Substitutions in an antibody Fv against a thioredoxin domain protein

The target is a thioredoxin domain protein: MTVRLLDFHADWCGPCKTQDPILEEIQEDLGDAFELQKVNVDEEQDVANQYQVRSLPTLIIENDEGVVDRFVGVTQREDIEAALSEAGA

The starting Fv, with heavy (HC) and light (LC) chains each numbered sequentially: VH: QVQLVQSGAEVKKPGASVKVSCKASGYTFTSYFINWMRQAPGQGLEWMGWINPYNGATTYADKFQGRVTFTLDTSISTAYMELSRLRSDDTAVYYCARDLAPFMPALAYWGQGTLVTVSS VL: DVVMTQSPLSLPVTLGQPASISCRSSQSSLYDDGDTHLHWYLQKPGQSPQLLIYLVSKRASGVPDRFSGSGSGTDFTLKISRVEAEDVGVYYCMQHYNDRDTFGQGTKLEIK

Co-folded model of the target and the binder:
């Protein structure tokens, strides 16, 4: 089961900068269990649209079967880790 | 410039359905969510949900789940809202609106509104 | 479910005097970093709503600087420093939270 965490962000997004260190800590601890993909919405608007991203930050957790969870706004580590575990990480 | 032009007023009987159109111009239709709101006479604004014209995905407010359907015709840059099994308390002005910018969900551009009257 | 509570619901104001409208959300973000999606709209008589203020405090294009927004957490305020006749209408706050939009009940501003 391939587990991915998509982090939709932009350089102008203040809350995205609050989210970044939380994701870095998770990746340090669990990095082999999932793939972190940072998606800059100004460079990859089509990808953001495919995932129905309307506001930032938005985190999408998915596996080979599809989207497992979706978080809008700054999200705590506990919630992200629970969703990664649910996806098979 | 950005315009959203809605279909004209409708008068319906209880139990019928209504389909309101919202024709967009002045921007790339598939790049922005379309939101639907309504406003009963003398009442406040109520959000009904959105449709993403990029791929047709929808979200409906819980109150309208099961009775409302959003659809598109991207060839003419038009969104539709259909509300079924109408009741007298569905009498309202229905609005479509677009966000200010991509990834900025502030409703900056509004249609002119469509009055739907449901009476026996 | 987010509930937005506006106060007052009716606001008679003398021309040229200040006005203030409060909006309280039942939901707060634990991380408030300046991108709170709290917006204000004005619906003038017989018109569609128009965006006045977005992200708490940013004025939309064409909105005079006598309009200002402030607040954080769950409590937000729209101020008009000097009310003009064209400001008559119903003011709505709206919060975008968890992919959903929720309007307050509206505040009717009128000249007395």
């Amino acid at each position: 089961m391939t587990v991915r965490l998509l982090d939709f962000h932009a350089d102008w997004c203040g809350p995205c900068k609050t989210q970044d260190p939380i994701l870095e800590e998770i990746q340090e601890d669990l990095g082999d269990a999932f793939e972190l993909q940072k998606v800059n919405v100004d460079e990859e608007q089509d990808v953001a649209n495919q995932y129905q991203v309307r506001s930032l930050p938005t985190l999408i957790i998915e596996n080979d079967e599809g989207v497992v969870d979706r978080f809008v706004g700054v999200t705590q580590r506990e919630d992200i880790e629970a969703a990664l575990s649910e996806a098979g990480a | 410039q950005v315009q959203l032009v809605q279909s004209g007023a409708e008068v319906k009987k209880p139990g019928a359905s209504v389909k309101v159109s919202c024709k967009a111009s002045g921007y790339t239709f598939t790049s922005y969510f379309i939101n639907w709101m309504r406003q009963a006479p003398g009442q406040g604004l109520e959000w009904m949900g959105w449709i993403n014209p990029y791929n047709g995905a929808t979200t409906y407010a819980d109150k309208f789940q099961g009775r409302v359907t959003f659809t598109l015709d991207t060839s003419i840059s038009t969104a539709y809202m259909e509300l079924s099994r109408l009741r007298s308390d569905d009498t309202a002005v229905y609005y479509c609106a677009r966000d200010l910018a991509p990834f900025m969900p502030a409703l900056a551009y509004w249609g002119q509104g469509t009055l739907v009257t449901v009476s026996s | 479910d987010v509930v937005m509570t506006q106060s007052p619901l009716s606001l008679p104001v003398t021309l040229g005097q200040p006005a203030s409208i409060s909006c309280r959300s039942s939901q707060s973000s634990l991380y408030d970093d300046g991108d709170t999606h709290l917006h204000w709209y004005l619906q003038k008589p017989g018109q569609s709503p128009q965006l006045l203020i977005y992200l708490v405090s940013k004025r939309a294009s064409g909105v005079p600087d006598r309009f200002s927004g402030s607040g954080s957490g769950t409590d937000f305020t729209l101020k008009i420093s000097r009310v003009e006749a064209e400001d008559v209408g119903v003011y709505y706050c709206m919060q975008h939270y968890n992919d959903r939009d929720t309007f307050g009940q509206g505040t009717k501003l009128e000249i007395k």

All structures and binding effects here are model predictions, and experiments might show something different.

Mutant 1 is HC Asp99→Gln in CDR-H3, where the aspartate forms a salt bridge with target Arg54. Following this substitution, predicted binding is greatly reduced relative to the starting design, the current lead. No reliable complex emerges. Glutamine can hydrogen-bond but is longer and uncharged, which suggests that the arginine needs a well-placed carboxylate.

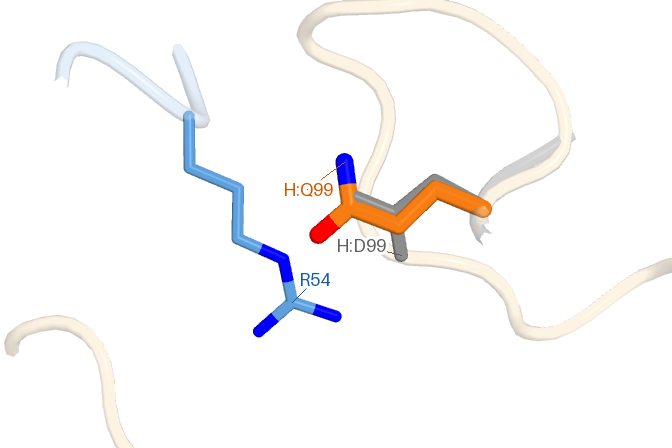
HC Asp99→Gln overlaid on the earlier pose beside target Arg54, with the old side chain gray, the new one orange and the target blue. Each close-up shows one of several predicted models, with close polar atoms joined by dashes; the text follows the consensus of the predictions, so the two can differ.

Mutant 2 is HC Pro105→Phe, replacing a CDR-H3 proline that rests against target Arg54 and Ser55. Carrying it, the Fv is predicted to be a much weaker binder than the current lead. Its placement becomes uncertain, perhaps because the aromatic ring cannot fit the proline's space.

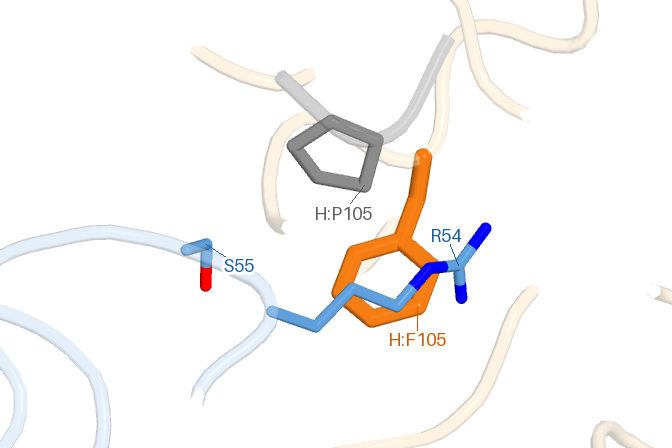
HC Pro105→Phe overlaid on the earlier pose, with target Arg54 and Ser55.

Mutant 3, HC Pro105→Gln, puts a flexible polar side chain at the same contact with target Arg54 and Ser55. According to the prediction, this makes the Fv far worse at holding the target. There is again no dependable pose, so hydrogen-bonding groups apparently cannot stand in for the compact ring.

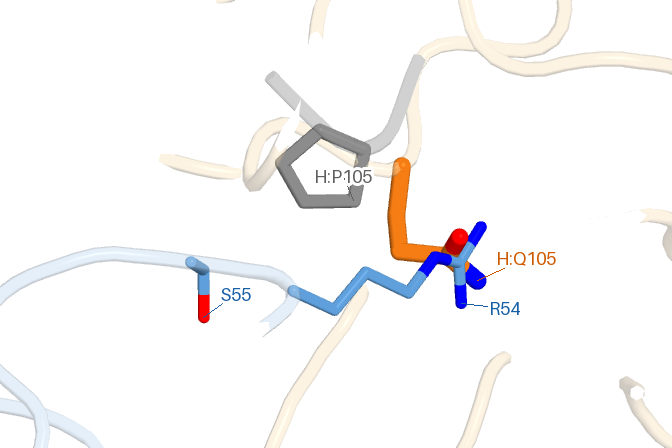
HC Pro105→Gln superimposed on the earlier pose, with target Arg54 and Ser55.

Mutant 4, HC Pro105→Leu, offers those two target residues an aliphatic side chain. Computed binding drops sharply, and the binding mode is unresolved. Aromatic, polar and aliphatic replacements all fare alike, which points to proline's small size or its restraint of the loop backbone.

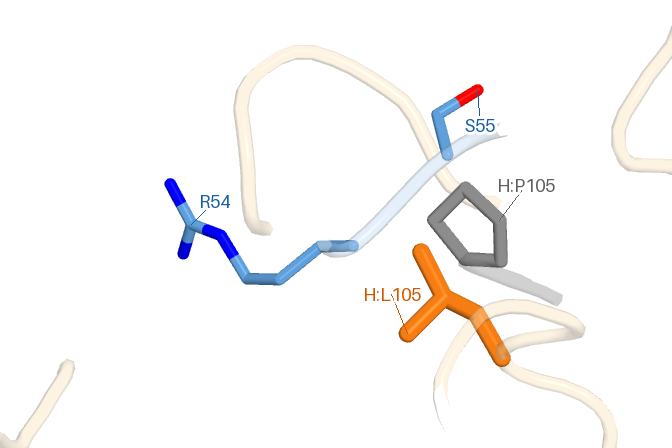
HC Pro105→Leu beside target Arg54 and Ser55.

Mutant 5 is HC Phe33→Met/LC Asn98→Met. The CDR-H1 phenylalanine lies across target Gln52, Val53 and Arg54, while the CDR-L3 asparagine only grazes target Val72. With both substitutions, the Fv is expected to bind much more weakly than the current lead. No trustworthy contacts can be assigned. Loss of the flat aromatic surface is a plausible cause, but neither substitution is tested alone.

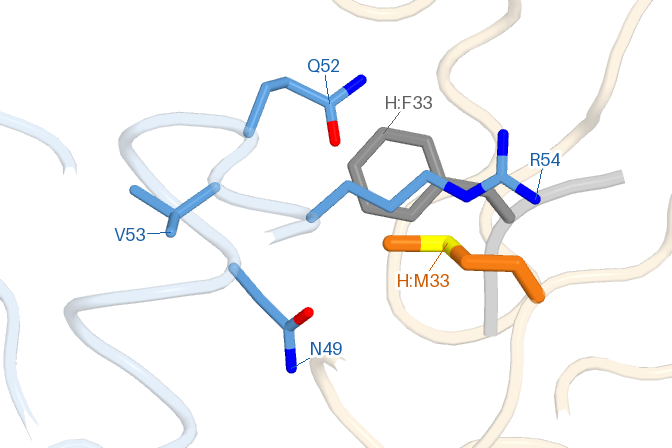
HC Phe33→Met with target Asn49, Gln52, Val53 and Arg54.

Mutant 6 is HC Tyr54→Thr/LC Asp35→Phe. The CDR-H2 tyrosine covers Asp46, Asn49 and Gln50 on a target helix. The CDR-L1 aspartate hydrogen-bonds to the backbone of target Gly14 and contacts target Pro15. The prediction has this pair holding the target far less well, with no settled pose. Threonine may be too short to cover the helix, and a phenylalanine side chain cannot keep the hydrogen bond, so either could be responsible.

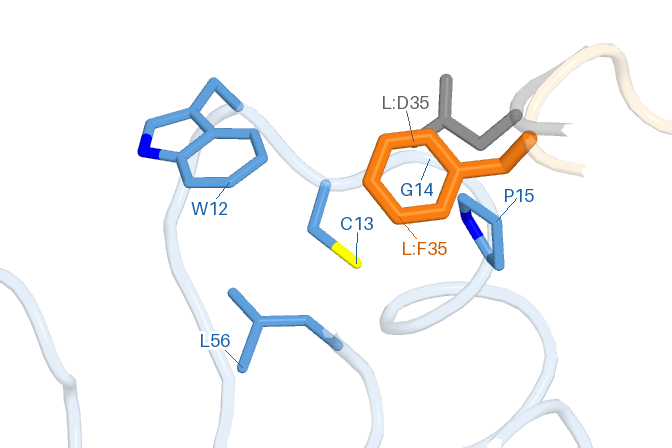
LC Asp35→Phe with target Trp12, Cys13, Gly14, Pro15 and Leu56.

Mutant 7 is HC Pro53→Ala, at a CDR-H2 position with no consistent target contact. Following this substitution, predicted binding is enhanced, and the mutant becomes the current lead. Alanine makes no steady contact either, so direct contacts do not explain the gain. A freer backbone might help the neighbouring HC Asn52 and Tyr54 settle against the target.

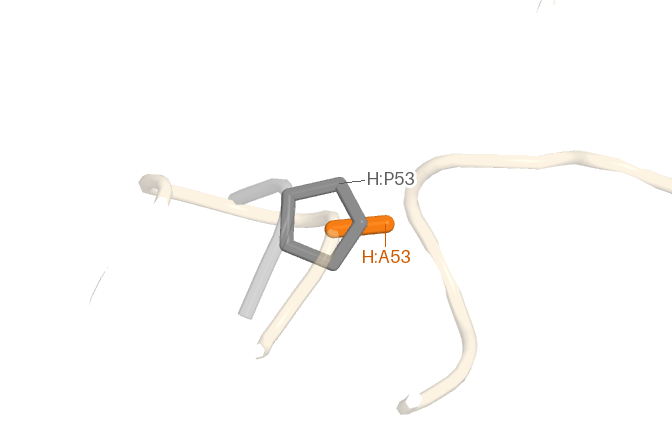
HC Pro53→Ala, with no target residue near enough to draw.

Mutant 8 is HC Leu107→Ile/LC Tyr31→Ile. The CDR-H3 leucine brushes target Arg54, and the CDR-L1 tyrosine contacts target Thr18, Val74 and Gln76, hydrogen-bonding to the last. Carrying both substitutions, the Fv is modelled as a far weaker binder than the current lead. HC Ile107 still just reaches the arginine, while LC Ile31 meets target Pro15 and Val74 without the hydrogen bond. CDR-H2 gains hydrogen bonds to target Asn49 and shifts its packing from target Gln50 to Asp46, and HC Phe33 loses target Val53. The Fv may be seated less favorably, though the cost cannot be pinned on one substitution.

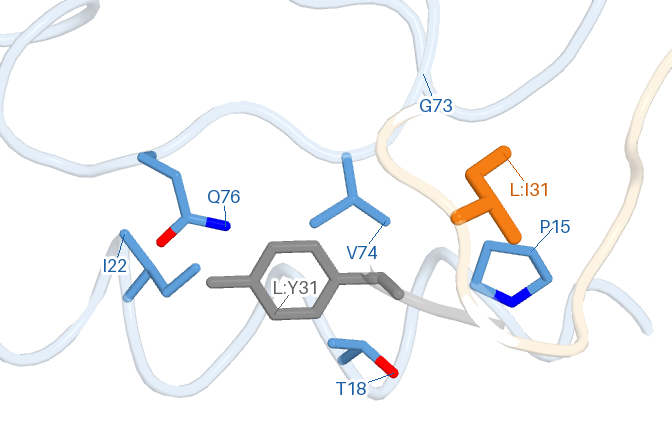
LC Tyr31→Ile with target Pro15, Thr18, Ile22, Gly73, Val74 and Gln76.

Mutant 9 is HC Ala57→Gly, removing a CDR-H2 methyl group that leans on target Gln52. According to the prediction, this makes the Fv better at holding the target, and it joins HC Ala53 in the current lead. The glycine hardly reaches target Gln52, but HC Asn52 and Asn55 gain hydrogen bonds to target Asn49, and HC Tyr54 trades target Gln50 for Asp46. Glycine may let the loop fit the helix with less strain. The same contact changes appear in mutant 8, however, so they do not guarantee a gain.

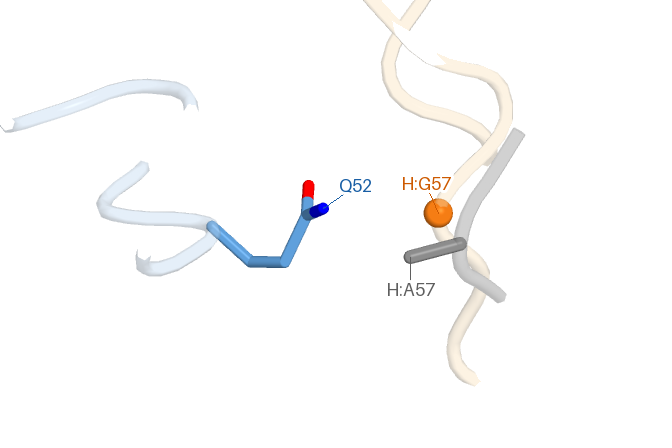
HC Ala57→Gly beside target Gln52.

Mutant 10 is LC Tyr31→Asp. In the current lead, this tyrosine lies against target Thr18, Ile22 and Val74. After the substitution, computed binding is essentially unaltered, and the tyrosine stays. Aspartate keeps only a glancing contact with target Thr18, suggesting that the ring's packing is dispensable in this background.

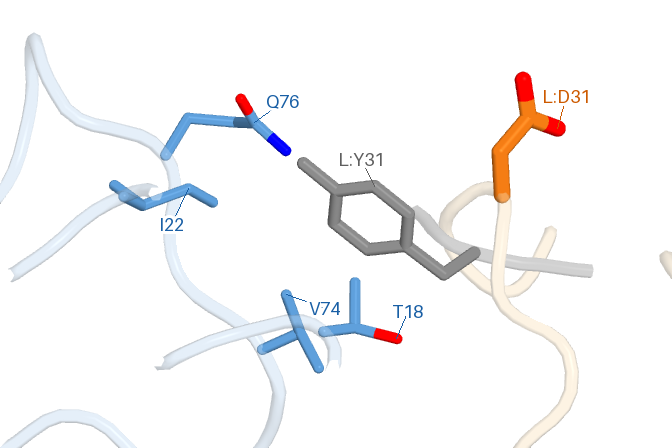
LC Tyr31→Asp with target Thr18, Ile22, Val74 and Gln76.

Mutant 11 is HC Phe33→Asp/LC Leu30→Val. The phenylalanine spans target Gln52 to Arg54, and the CDR-L1 leucine touches target Thr75 and Gln76. With this pair, the Fv is expected to be a much weaker binder than the current lead. HC Asp33 scarcely meets target Arg54 and LC Val30 has no lasting contact, although LC His37 picks up target Ser55. Both sites lose packing, so either may contribute, and the added acid forms no compensating salt bridge.

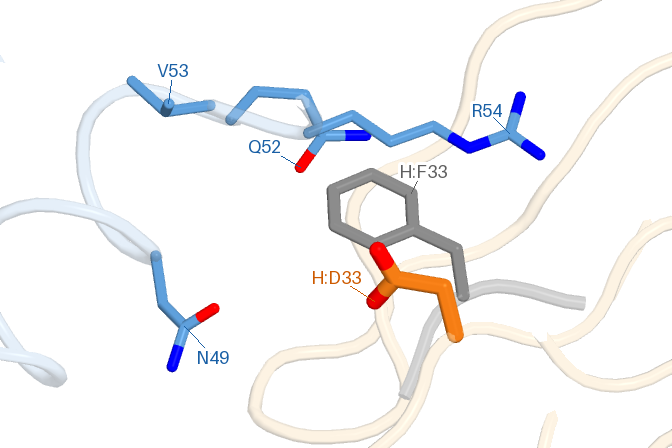
HC Phe33→Asp with target Asn49, Gln52, Val53 and Arg54.

Mutant 12 is LC Asp101→Phe in CDR-L3, where the aspartate supplies a second salt bridge to target Arg54. In the prediction, this leaves the Fv far worse at holding the target. The ring only skims the arginine. LC Tyr31 gains target Gly73, but contacts with target Val53, Gln76 and the Asn49 backbone are lost elsewhere. The charge pair therefore seems to help position the wider interface.

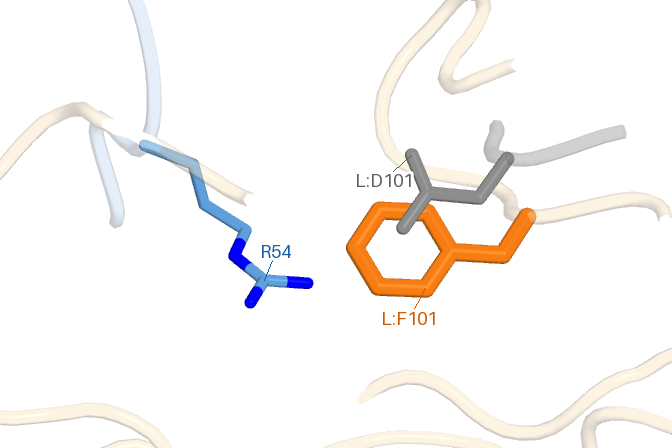
LC Asp101→Phe beside target Arg54.

Mutant 13 is HC Tyr54→His/LC Asp101→Trp. The tyrosine contacts target Asp46 and Asn49, hydrogen-bonding to the former, and the aspartate pairs with target Arg54. Following these substitutions, predicted binding is greatly reduced. Histidine keeps only target Asn49, and tryptophan lies against the arginine without balancing its charge. LC His96 loses its hydrogen bond to target Ser55, and CDR-L1 loses packing against target Thr18 and Gln76. Given mutant 12, the missing salt bridge is a likely cause, though the histidine may add to it.

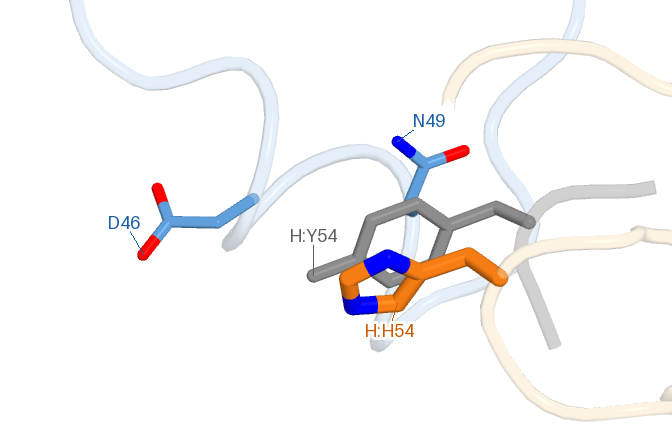
HC Tyr54→His with target Asp46 and Asn49.

Mutant 14 is LC Ser29→Pro/LC Asp33→Gly, at two CDR-L1 positions without steady target contacts in the current lead. Carrying both, the Fv is predicted to be a stronger binder, and it becomes the current lead. Neither new residue engages the target consistently, but LC Tyr31 gains target Gly14 and Pro15 as LC Asp35 lets go of the latter. Proline restricts the backbone and glycine permits unusual turns, so the pair may reshape the loop. Their separate contributions are unknown.

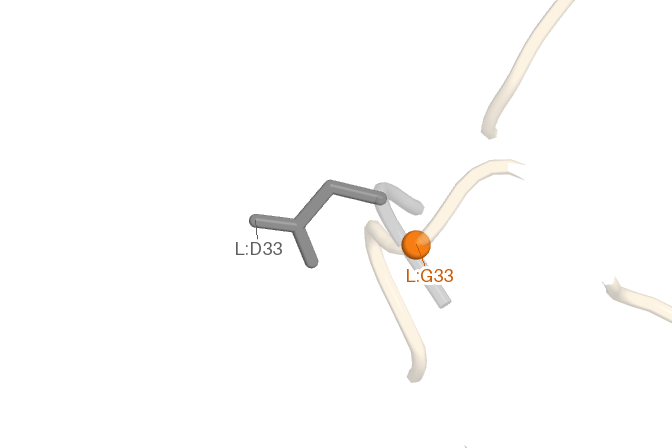
LC Asp33→Gly, with no target residue close enough to show.

Mutant 15 is HC Asp99→Gly, removing the CDR-H3 side chain that pairs with target Arg54. According to the prediction, this makes the Fv far worse at holding the target than the current lead. As with glutamine here, no reliable complex emerges, and the lost carboxylate is the likely common cause.

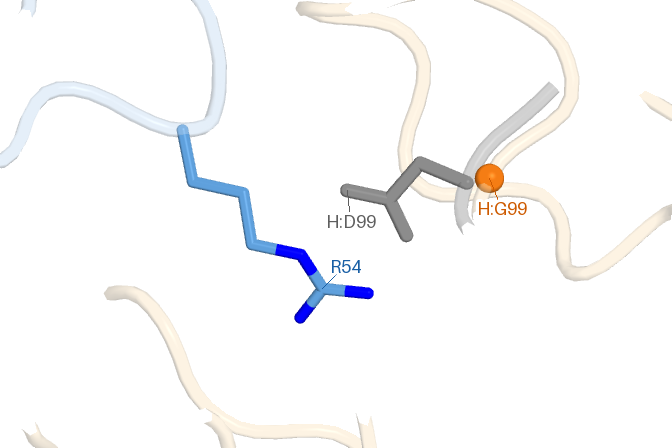
HC Asp99→Gly overlaid on the earlier pose beside target Arg54.

The best design overall is mutant 14, which carries HC Pro53→Ala/HC Ala57→Gly/LC Ser29→Pro/LC Asp33→Gly. It is predicted to bind far better than the starting Fv, and its interface is modelled with confidence.

Its sequence: VH: QVQLVQSGAEVKKPGASVKVSCKASGYTFTSYFINWMRQAPGQGLEWMGWINAYNGGTTYADKFQGRVTFTLDTSISTAYMELSRLRSDDTAVYYCARDLAPFMPALAYWGQGTLVTVSS VL: DVVMTQSPLSLPVTLGQPASISCRSSQSPLYDGGDTHLHWYLQKPGQSPQLLIYLVSKRASGVPDRFSGSGSGTDFTLKISRVEAEDVGVYYCMQHYNDRDTFGQGTKLEIK

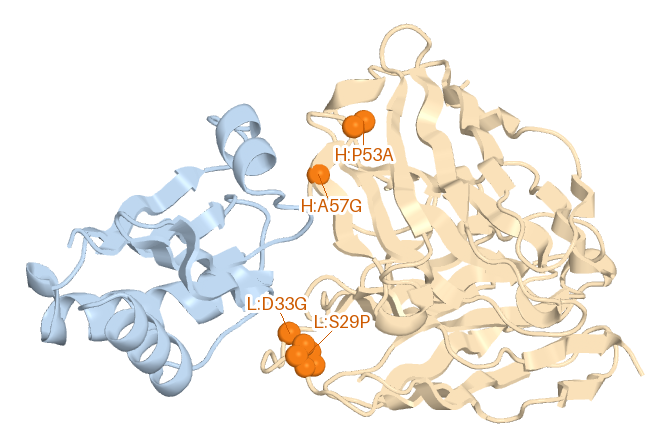
The final complex, with the target pale blue, the Fv pale orange and side chains that differ from the start as orange spheres.

The predictions favor a binder built around target Arg54, with carboxylates at HC Asp99 and LC Asp101 and a compact proline at HC 105. HC Asn35 hydrogen-bonds to this arginine, and the rings of HC Phe33, HC Trp50 and LC His96 surround it. Nearby, HC Asn52, Tyr54 and Asn55 bring amides and an aromatic face to the target stretch from Asp46 to Gln52. HC Phe103 sits in a largely hydrophobic patch that includes target Trp12, Val41, Val53 and Leu56, and LC Asp99 pairs with target Arg70, although neither is tested by substitution.

The predicted gains come from alanine, glycine and proline at CDR-H2 and CDR-L1 positions with little or no direct contact, probably through loop shape. The predictions argue against removing either acid at target Arg54 or putting a larger residue at HC 105. Less certainly, because the evidence comes from paired substitutions, they also argue against replacing HC Phe33 or HC Tyr54.